The target was a DUF4363 family protein from Bacillales.

Target sequence: MKKITIVFILLLSMLSGCSNQVGGNDFFKHIEQLEQSLDASNWNKITNQAEALEEIFVSNKWKIQLLGDEGEYEGLHESINNLIAAAKEKDSTSTRLGLATVKSILGEIYSL

Starting binder sequence: SPPSLKEKMREASQYKNPEEAAKYAAKITREVEEKDDEDDDAELFRLLVKLFLKKPAALPYVIKYLAQ

Computed backbone of the complex, before any changes:
């Protein structure tokens, strides 16, 4: 058995005592709410919710770095910033595209 | 085309029985170890963490099967 596999097994054993709530529910739940605000064209709410995604990202940095690679981590942050910019411009098409990008990257990070 | 590591691990995660899920996960792990590809090692690690988070009861069985 390779040393890398042994280290991995030890790390998983350590995580078993601390493995609460790393599954990304905060992101996906918030995104559902943001989609509803988009459907209602409530731009003040859309902008606030997009900015709140940045706060969720900052609060979950360690989980994102654990579950995703560097490109996914950086891509997620960039996509959230692009989403905020689109929301501030009240650009429905760019906001929906930005949100779809955020959802796609989150799926790669948090889902099997 | 052959399934990706992520697709294989997702398939393993769909078993209700955590021992069966772990058996498949251990098989995937051994296949990656045999290829000795560093990019696959890192991806495997993240996928196993995701499996454990989804199916915590599978972890002891994965450890058991890999220790054999």
């Amino acid at each position: 058995m390779k040393k890398i596999t042994i280290v991995f097994i030890l790390l998983l054993s350590m995580l078993s005592g601390c493995s609460n709530q790393v599954g990304g529910n905060d992101f996906f739940k918030h995104i559902e709410q943001l989609e509803q605000s988009l459907d209602a064209s409530n731009w003040n709410k859309i902008t606030n919710q997009a900015e709140a995604l940045e706060e969720i990202f900052v609060s979950n940095k360690w989980k994102i770095q654990l579950l995703g690679d560097e490109g996914e981590y950086e891509g997620l942050h960039e996509s959230i910033n692009n989403l905020i910019a689109a929301a501030k411009e009240k650009d429905s098409t760019s906001t929906r595209l930005g949100l779809a990008t955020v959802k796609s990257i989150l799926g790669e990070i948090y889902s099997l | 085309s052959p399934p990706s590591l992520k697709e294989k691990m997702r398939e393993a995660s769909q078993y209700k029985n955590p021992e069966e899920a772990a058996k498949y996960a251990a098989k995937i792990t051994r296949e990656v170890e045999e290829k000795d590809d560093e990019d696959d090692d890192a991806e495997l690690f993240r996928l196993l963490v995701k499996l454990f988070l989804k199916k915590p009861a599978a972890l002891p069985y994965v450890i058991k099967y890999l220790a054999q």

All the structures and binding effects described here were predicted by computer, and none was measured in a laboratory.

The first variant, Arg10Gly, ranked worse than the starting design. In the binder's first helix, Arg10 had rested against the target's last residue, Leu112, and hydrogen-bonded to its backbone. Glycine, with no side chain, only grazed it, and the binder shifted, trading several contacts elsewhere. The missing bond or glycine's tendency to loosen helices may have contributed. The starting design remained the incumbent, the best so far and the basis for the next variant.

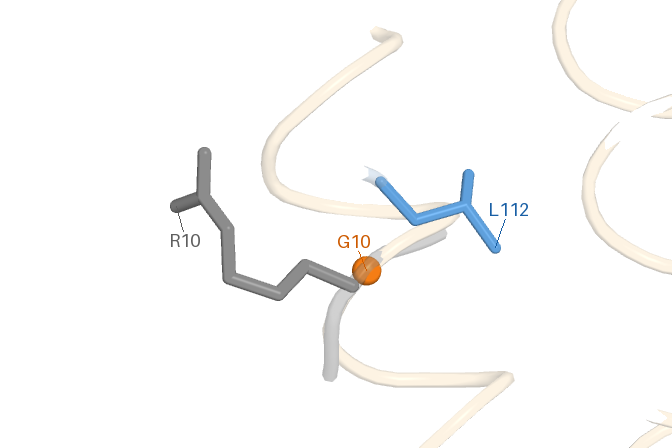
Arg10Gly beside target Leu112, with the old side chain in gray, the new one in orange and the target in blue. Each close-up shows one of several predicted models, with close polar atoms joined by dashes; the text counts only contacts that most of the models share.

Glu33Gln + Arg46Asn + Val49Ile greatly reduced predicted binding, and the complex could no longer be modelled reliably. Glu33, in the second helix, had touched target Lys2 and hydrogen-bonded to Thr5. In the third, Arg46 had lain along the target's Leu67, Gly68 and Asp69, while Val49 met Leu66 and Leu67. Asparagine's shorter reach was a plausible cause, though the mutations were not separated.

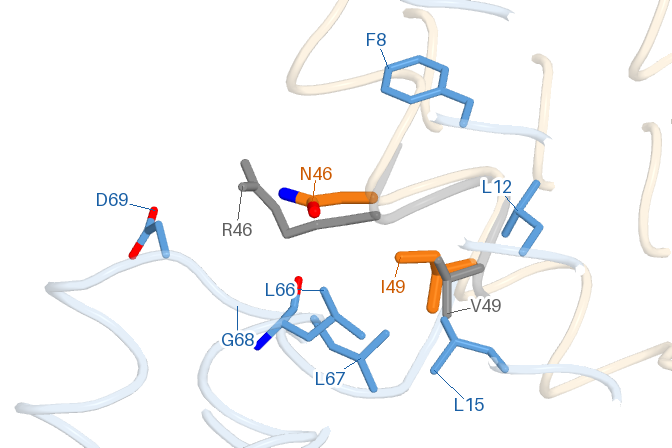
Val49Ile and Arg46Asn, with target residues including Leu66, Leu67, Gly68 and Asp69.

With Leu59Trp + Ala67Trp, both in the fourth helix, predicted binding was essentially unchanged. Trp59 kept leucine's contact with target Leu12 and also reached Phe8, while Trp67 lost alanine's faint touch on Met1. Binder Lys50 picked up a hydrogen bond to the backbone of target Ser111. The extra aromatic bulk brought no net benefit, and the incumbent stayed.

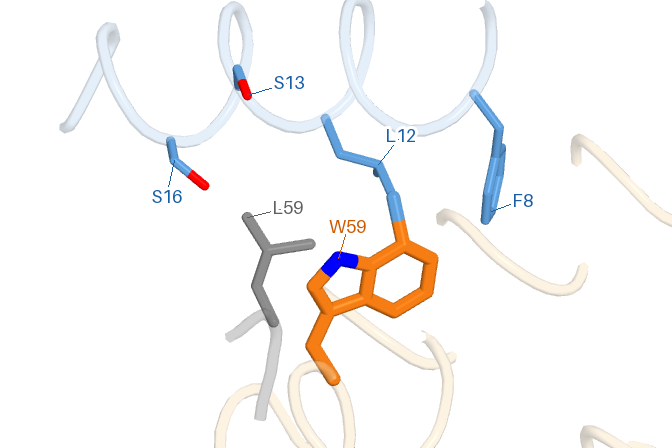
Leu59Trp near target Phe8, Leu12, Ser13 and Ser16.

Lys54Arg + Leu66Ala was expected to hurt, and it left the binder's placement uncertain. Lys54 had only brushed target Leu112, and binder Leu66 had lain just within reach of target Met1 and Thr5. Such slight contacts explained little, although trimming leucine to alanine might have loosened the binder's own packing.

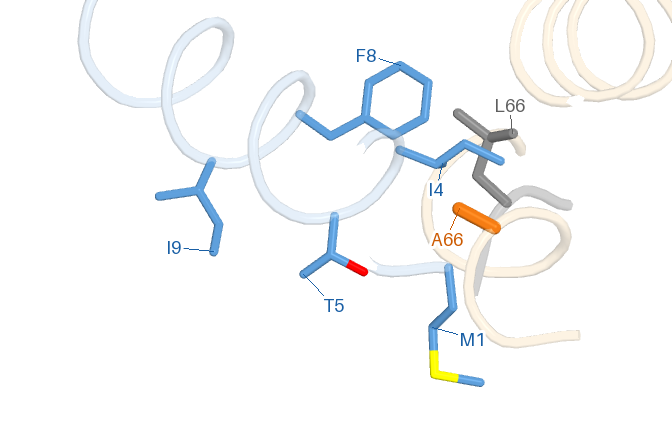
Leu66Ala with target Met1, Ile4, Thr5, Phe8 and Ile9.

Tyr24Lys + Leu59Met improved predicted binding and became the incumbent. Position 24, in the second helix, had no lasting contact with the target before or after, and Met59 gave up leucine's contact with target Leu12. The contacts did not account for the gain, but they suggested that this patch near the start of the target chain was dispensable.

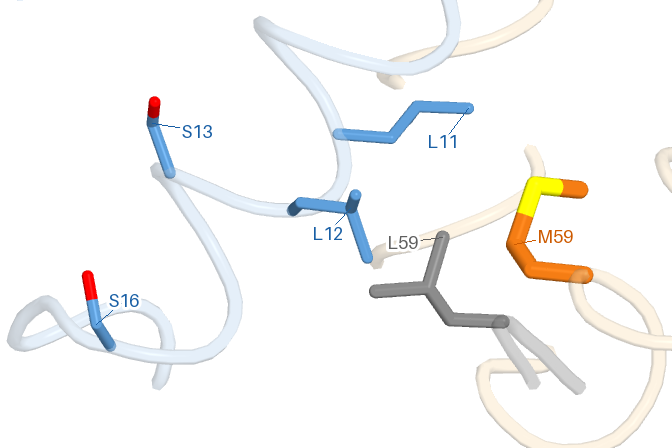
Leu59Met near target Leu11, Leu12, Ser13 and Ser16.

The predicted effect of Leu51Ser was strongly negative, with no dependable model of the complex. From the third helix, Leu51 had pressed against target Leu112. Small, polar serine offers little to a leucine, and it may also have left a gap between the binder's helices.

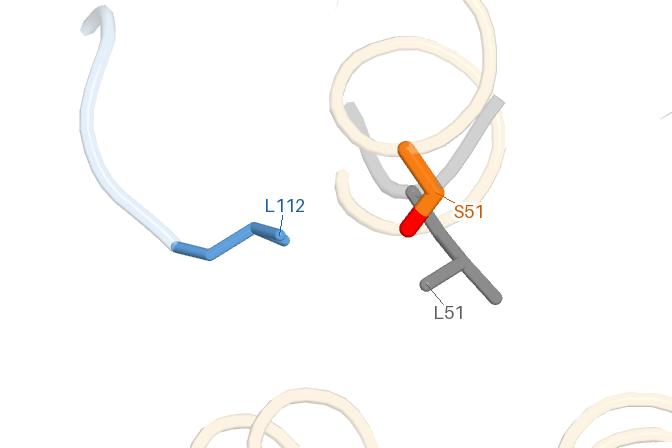
Leu51Ser next to target Leu112.

Thr29Trp + Leu48Trp + Leu53Met ranked far worse, and no convincing arrangement of the two chains emerged. In the incumbent, Thr29 had skimmed target Ile4, Leu48 had made no persistent contact, and Leu53 had nestled against target Val22 and Leu67. The tryptophans might have crowded the fold, or methionine might have fitted that hydrophobic patch less snugly.

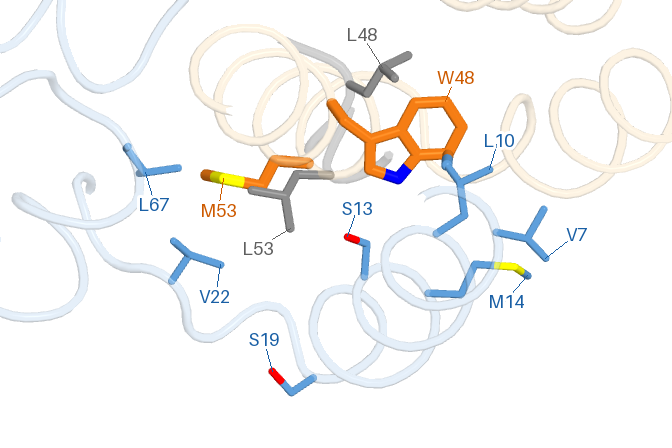
Leu53Met and Leu48Trp, with target residues including Met14, Ser19, Val22 and Leu67.

Arg10His sharply reduced predicted binding. Yet histidine preserved both the packing on target Leu112 and the hydrogen bond to its backbone, while a bond to the target's Ser111 backbone passed from binder Lys6 to Lys50. These small differences hardly explained the drop. One possibility was that arginine's positive charge suited the target's chain end, since both glycine and mostly neutral histidine fared worse.

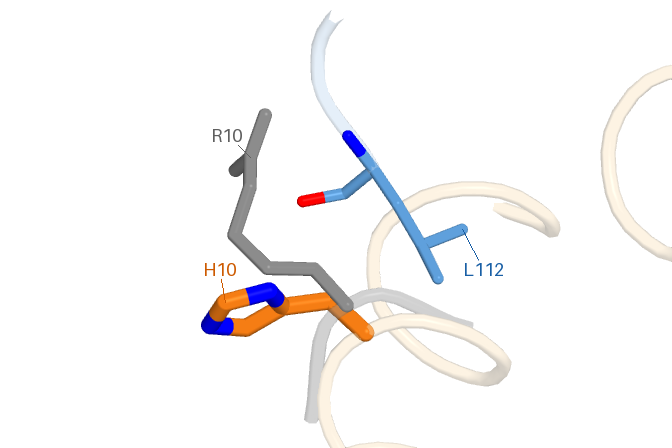
Arg10His alongside target Leu112.

Arg46Leu was also expected to hurt badly, and the binder had no trustworthy position on the target. Arginine had stretched across target Leu67, Gly68 and Asp69. Leucine kept some hydrophobic surface but lacked the length and charged tip, which suggested that this partly acidic stretch needed more than a greasy partner.

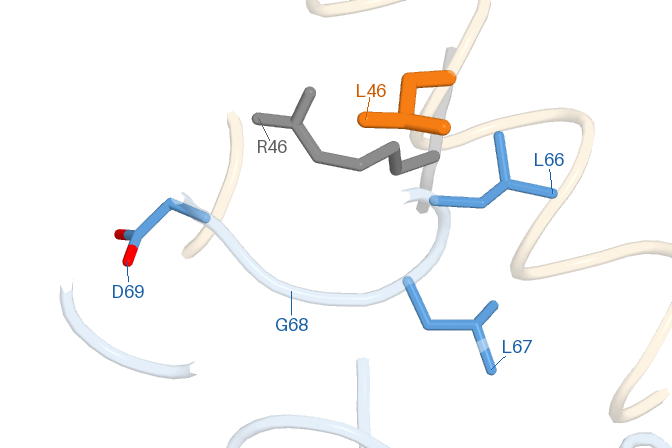
Arg46Leu facing target Leu66, Leu67, Gly68 and Asp69.

For Arg10Ile + Val49Phe + Leu53His, predicted binding fell steeply and the model of the complex became unreliable. Isoleucine could not supply a side-chain hydrogen bond to target Leu112. Phenylalanine added bulk where valine had met target Leu66 and Leu67, and histidine put a polar ring where leucine had met Val22 and Leu67. Any of these could have been responsible.

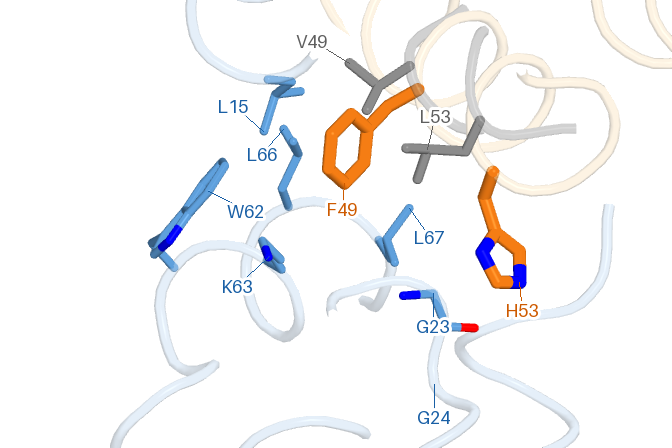
Val49Phe and Leu53His, with target residues including Trp62, Lys63, Leu66 and Leu67.

Glu33Arg ranked better and took over as the incumbent. Glu33 had by then been resting on target Ile4, whereas arginine made no sustained contact. The binder shifted: Leu51 drew away from target Leu112, while Lys50 gained packing on target Val22 and a hydrogen bond to the Ser111 backbone. The benefit therefore seemed indirect, perhaps arising from a better seat for Lys50.

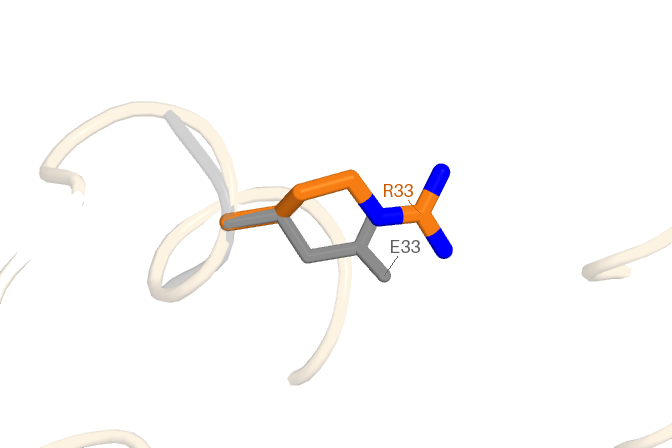
Glu33Arg, with the old binder laid onto the new pose and no target residue close enough to draw.

Lys6Glu + Lys50Val had a large negative effect on predicted binding, leaving no credible docked structure. Lys6, in the first helix, had formed a salt bridge with target Glu108, bonded to the backbone of Glu108 and Ser111, and leaned on Leu112. Lys50 had lain against target Val22, Leu67 and Leu112 while hydrogen-bonding to the backbone of Leu67, Glu108, Ile109 and Ser111. Glutamate would probably repel Glu108, and valine's side chain cannot donate hydrogen bonds.

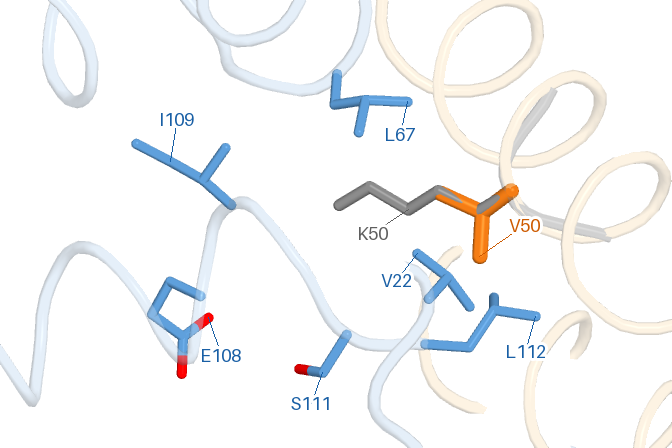
Lys50Val laid onto the earlier design's pose, with target Val22, Leu67, Glu108, Ile109, Ser111 and Leu112.

Phe45Met + Val49Pro, both in the third helix, reduced predicted binding. Methionine lost phenylalanine's glancing contact with target Leu66. Proline still met Leu66 but no longer Leu67, although binder Leu51 returned to target Leu112. Proline also lacks the backbone hydrogen that a helix relies on, so it may have distorted this part of the binding surface.

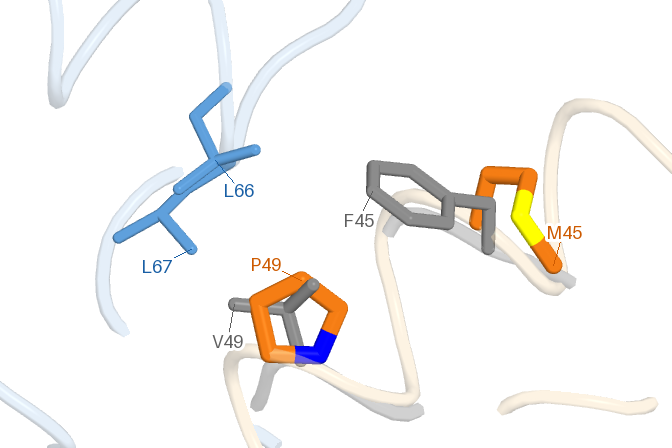
Val49Pro and Phe45Met beside target Leu66 and Leu67.

Lys50Arg ranked far worse despite keeping the positive charge, and the binding geometry became uncertain. Lysine's compact amino tip had been surrounded by backbone groups of target Leu67, Glu108, Ile109 and Ser111. Arginine's broad, flat tip probably could not fit the same space or match those bonding directions, which suggested that shape mattered here beyond charge alone.

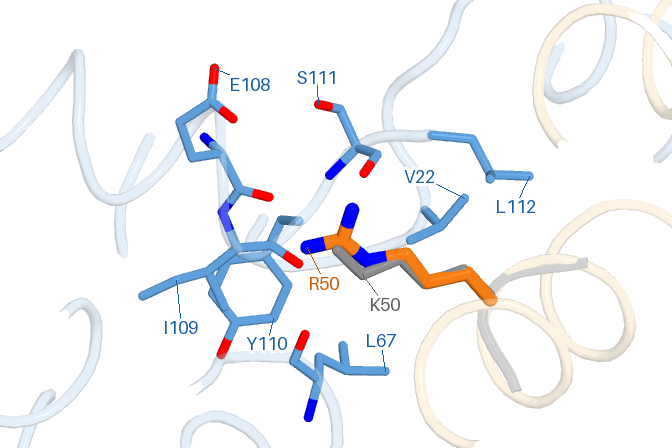
Lys50Arg laid onto the earlier design's pose, among target Val22, Leu67 and the stretch from Glu108 to Leu112.

Predicted binding was much reduced by Lys6Met + Lys50Gln, again without a well-defined complex. Methionine could mimic the hydrocarbon stem of Lys6 against target Leu112, but not its salt bridge to Glu108. Glutamine can donate hydrogen bonds, but it is shorter than Lys50 and neutral, so it was probably a weaker partner for the target's backbone oxygens. Their separate costs remained unknown.

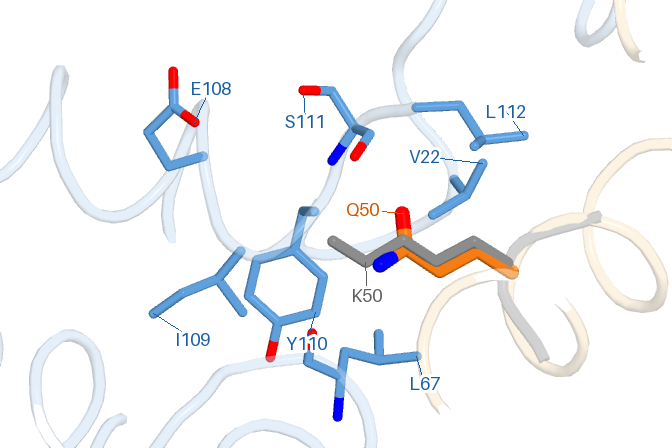
Lys50Gln laid onto the earlier design's pose, with target Val22, Leu67 and Glu108 through Leu112.

Leu44Val + Lys55Met + Tyr65Glu was expected to help, and it replaced the incumbent. These positions, in the third helix, the following loop and the fourth helix, had no regular contact with the target in either design. Binder Lys6, however, gained a further hydrogen bond to target Ser111. A subtle adjustment of the binder's fold might have been responsible, but no single mutation could be credited.

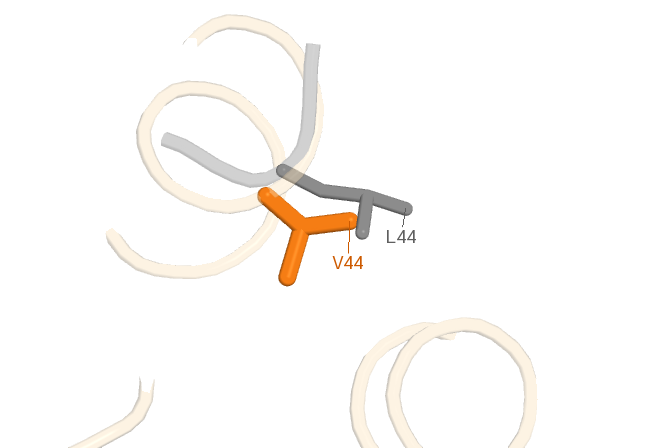
Leu44Val, with no target residue near enough to be drawn.

Met9Ala + Leu51Glu ranked far below the new incumbent and could not be placed on the target with confidence. Met9 had covered target Leu112 from the first helix, while Leu51 only just reached it. Alanine removed most of that cover, and glutamate brought charge to a hydrophobic spot. As with serine earlier, a polar residue at 51 may have unsettled the binder itself.

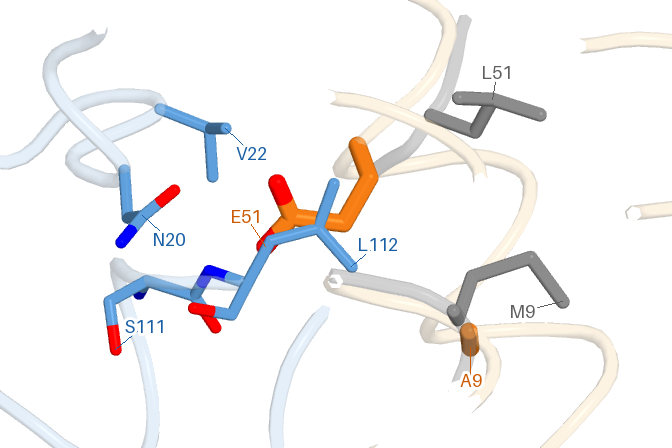
Leu51Glu and Met9Ala laid onto the earlier design's pose, with target Asn20, Val22, Ser111 and Leu112.

The predicted effect of Lys6Asn + Arg10Tyr + Lys54Tyr was heavily negative, and the modelled complex was doubtful. In the incumbent, Lys6 had bonded to target Glu108 and Ser111, Arg10 had touched Asn20 while holding Leu112, and Lys54 had hydrogen-bonded to Asn20. Replacing all these long, positive side chains with neutral ones probably dismantled much of the polar network around the target's chain end.

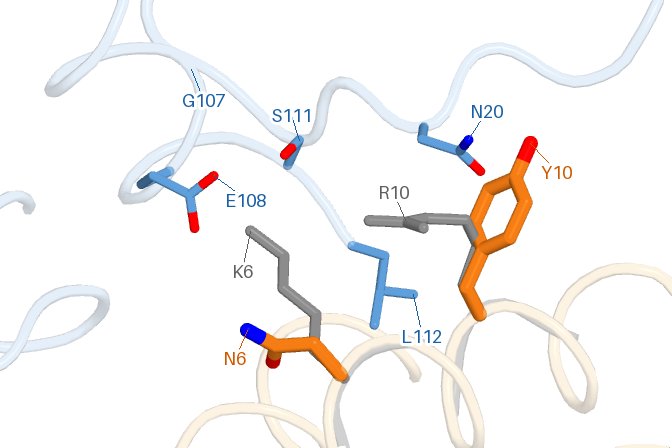
Lys6Asn and Arg10Tyr laid onto the earlier design's pose, near target Asn20, Gly107, Glu108, Ser111 and Leu112.

Arg46Glu greatly reduced predicted binding. Where arginine had lain firmly along target Leu67, Gly68 and Asp69, glutamate made only faint contact with these and Leu66. Binder Lys50 also lost its bond to the target's Leu67 backbone, and Lys54 its bond to Asn20. Repulsion from Asp69 may have contributed, but neutral leucine had also fared poorly, so the likelier common cause was losing arginine's reach and positive charge.

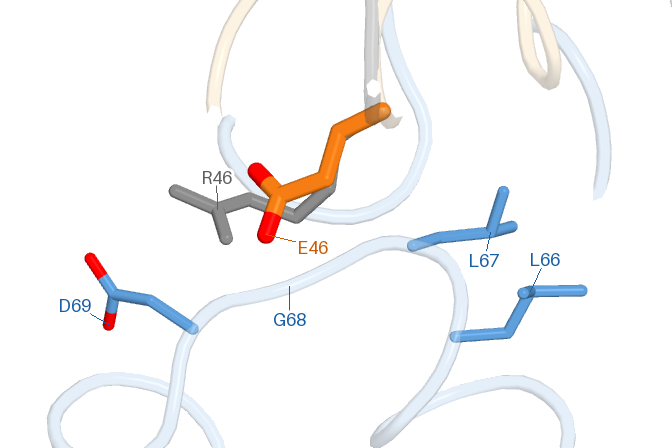
Arg46Glu opposite target Leu66, Leu67, Gly68 and Asp69.

The best design overall carried Tyr24Lys + Glu33Arg + Leu44Val + Lys55Met + Leu59Met + Tyr65Glu. It ranked far better than the start and had a confidently predicted interface, although none of its mutated residues held a lasting contact with the target.

Final binder sequence: SPPSLKEKMREASQYKNPEEAAKKAAKITREVREKDDEDDDAEVFRLLVKLFLKMPAAMPYVIKELAQ

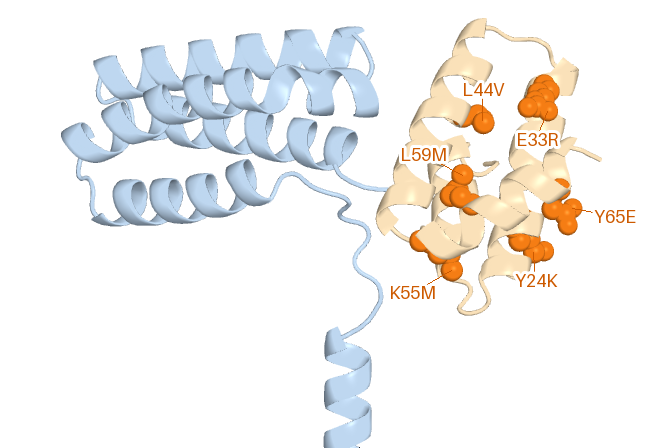
The whole final complex, with the target in pale blue, the binder in pale orange and the side chains that differ from the start as orange spheres.

For this target, the predictions favored long, positive binder side chains around the chain end and the stretch from Leu67 to Asp69. They favored lysine at 50, bonding to the target backbone at Leu67, Glu108, Ile109 and Ser111, and arginine at 10 and 46, against target Leu112 and Leu67 to Asp69 respectively. Single substitutions supported each of these choices. Lys6, paired with target Glu108 and Ser111, and Lys54, bonded to Asn20, also looked worth keeping, though they were changed only alongside other residues.

Between these polar anchors, the predictions favored modest hydrophobic side chains: Met9 on target Leu112, Val49 on Leu66 and Leu67, and Leu53 on Val22 and Leu67, again judged only from combined mutations. They argued against polar residues at 51, leucine or glutamate at 46, glycine or histidine at 10, and even a conservative arginine at 50, while added bulk toward target Phe8 and Leu12 showed no advantage. The predicted gains came from leaving the central contacts intact and varying the positions around them.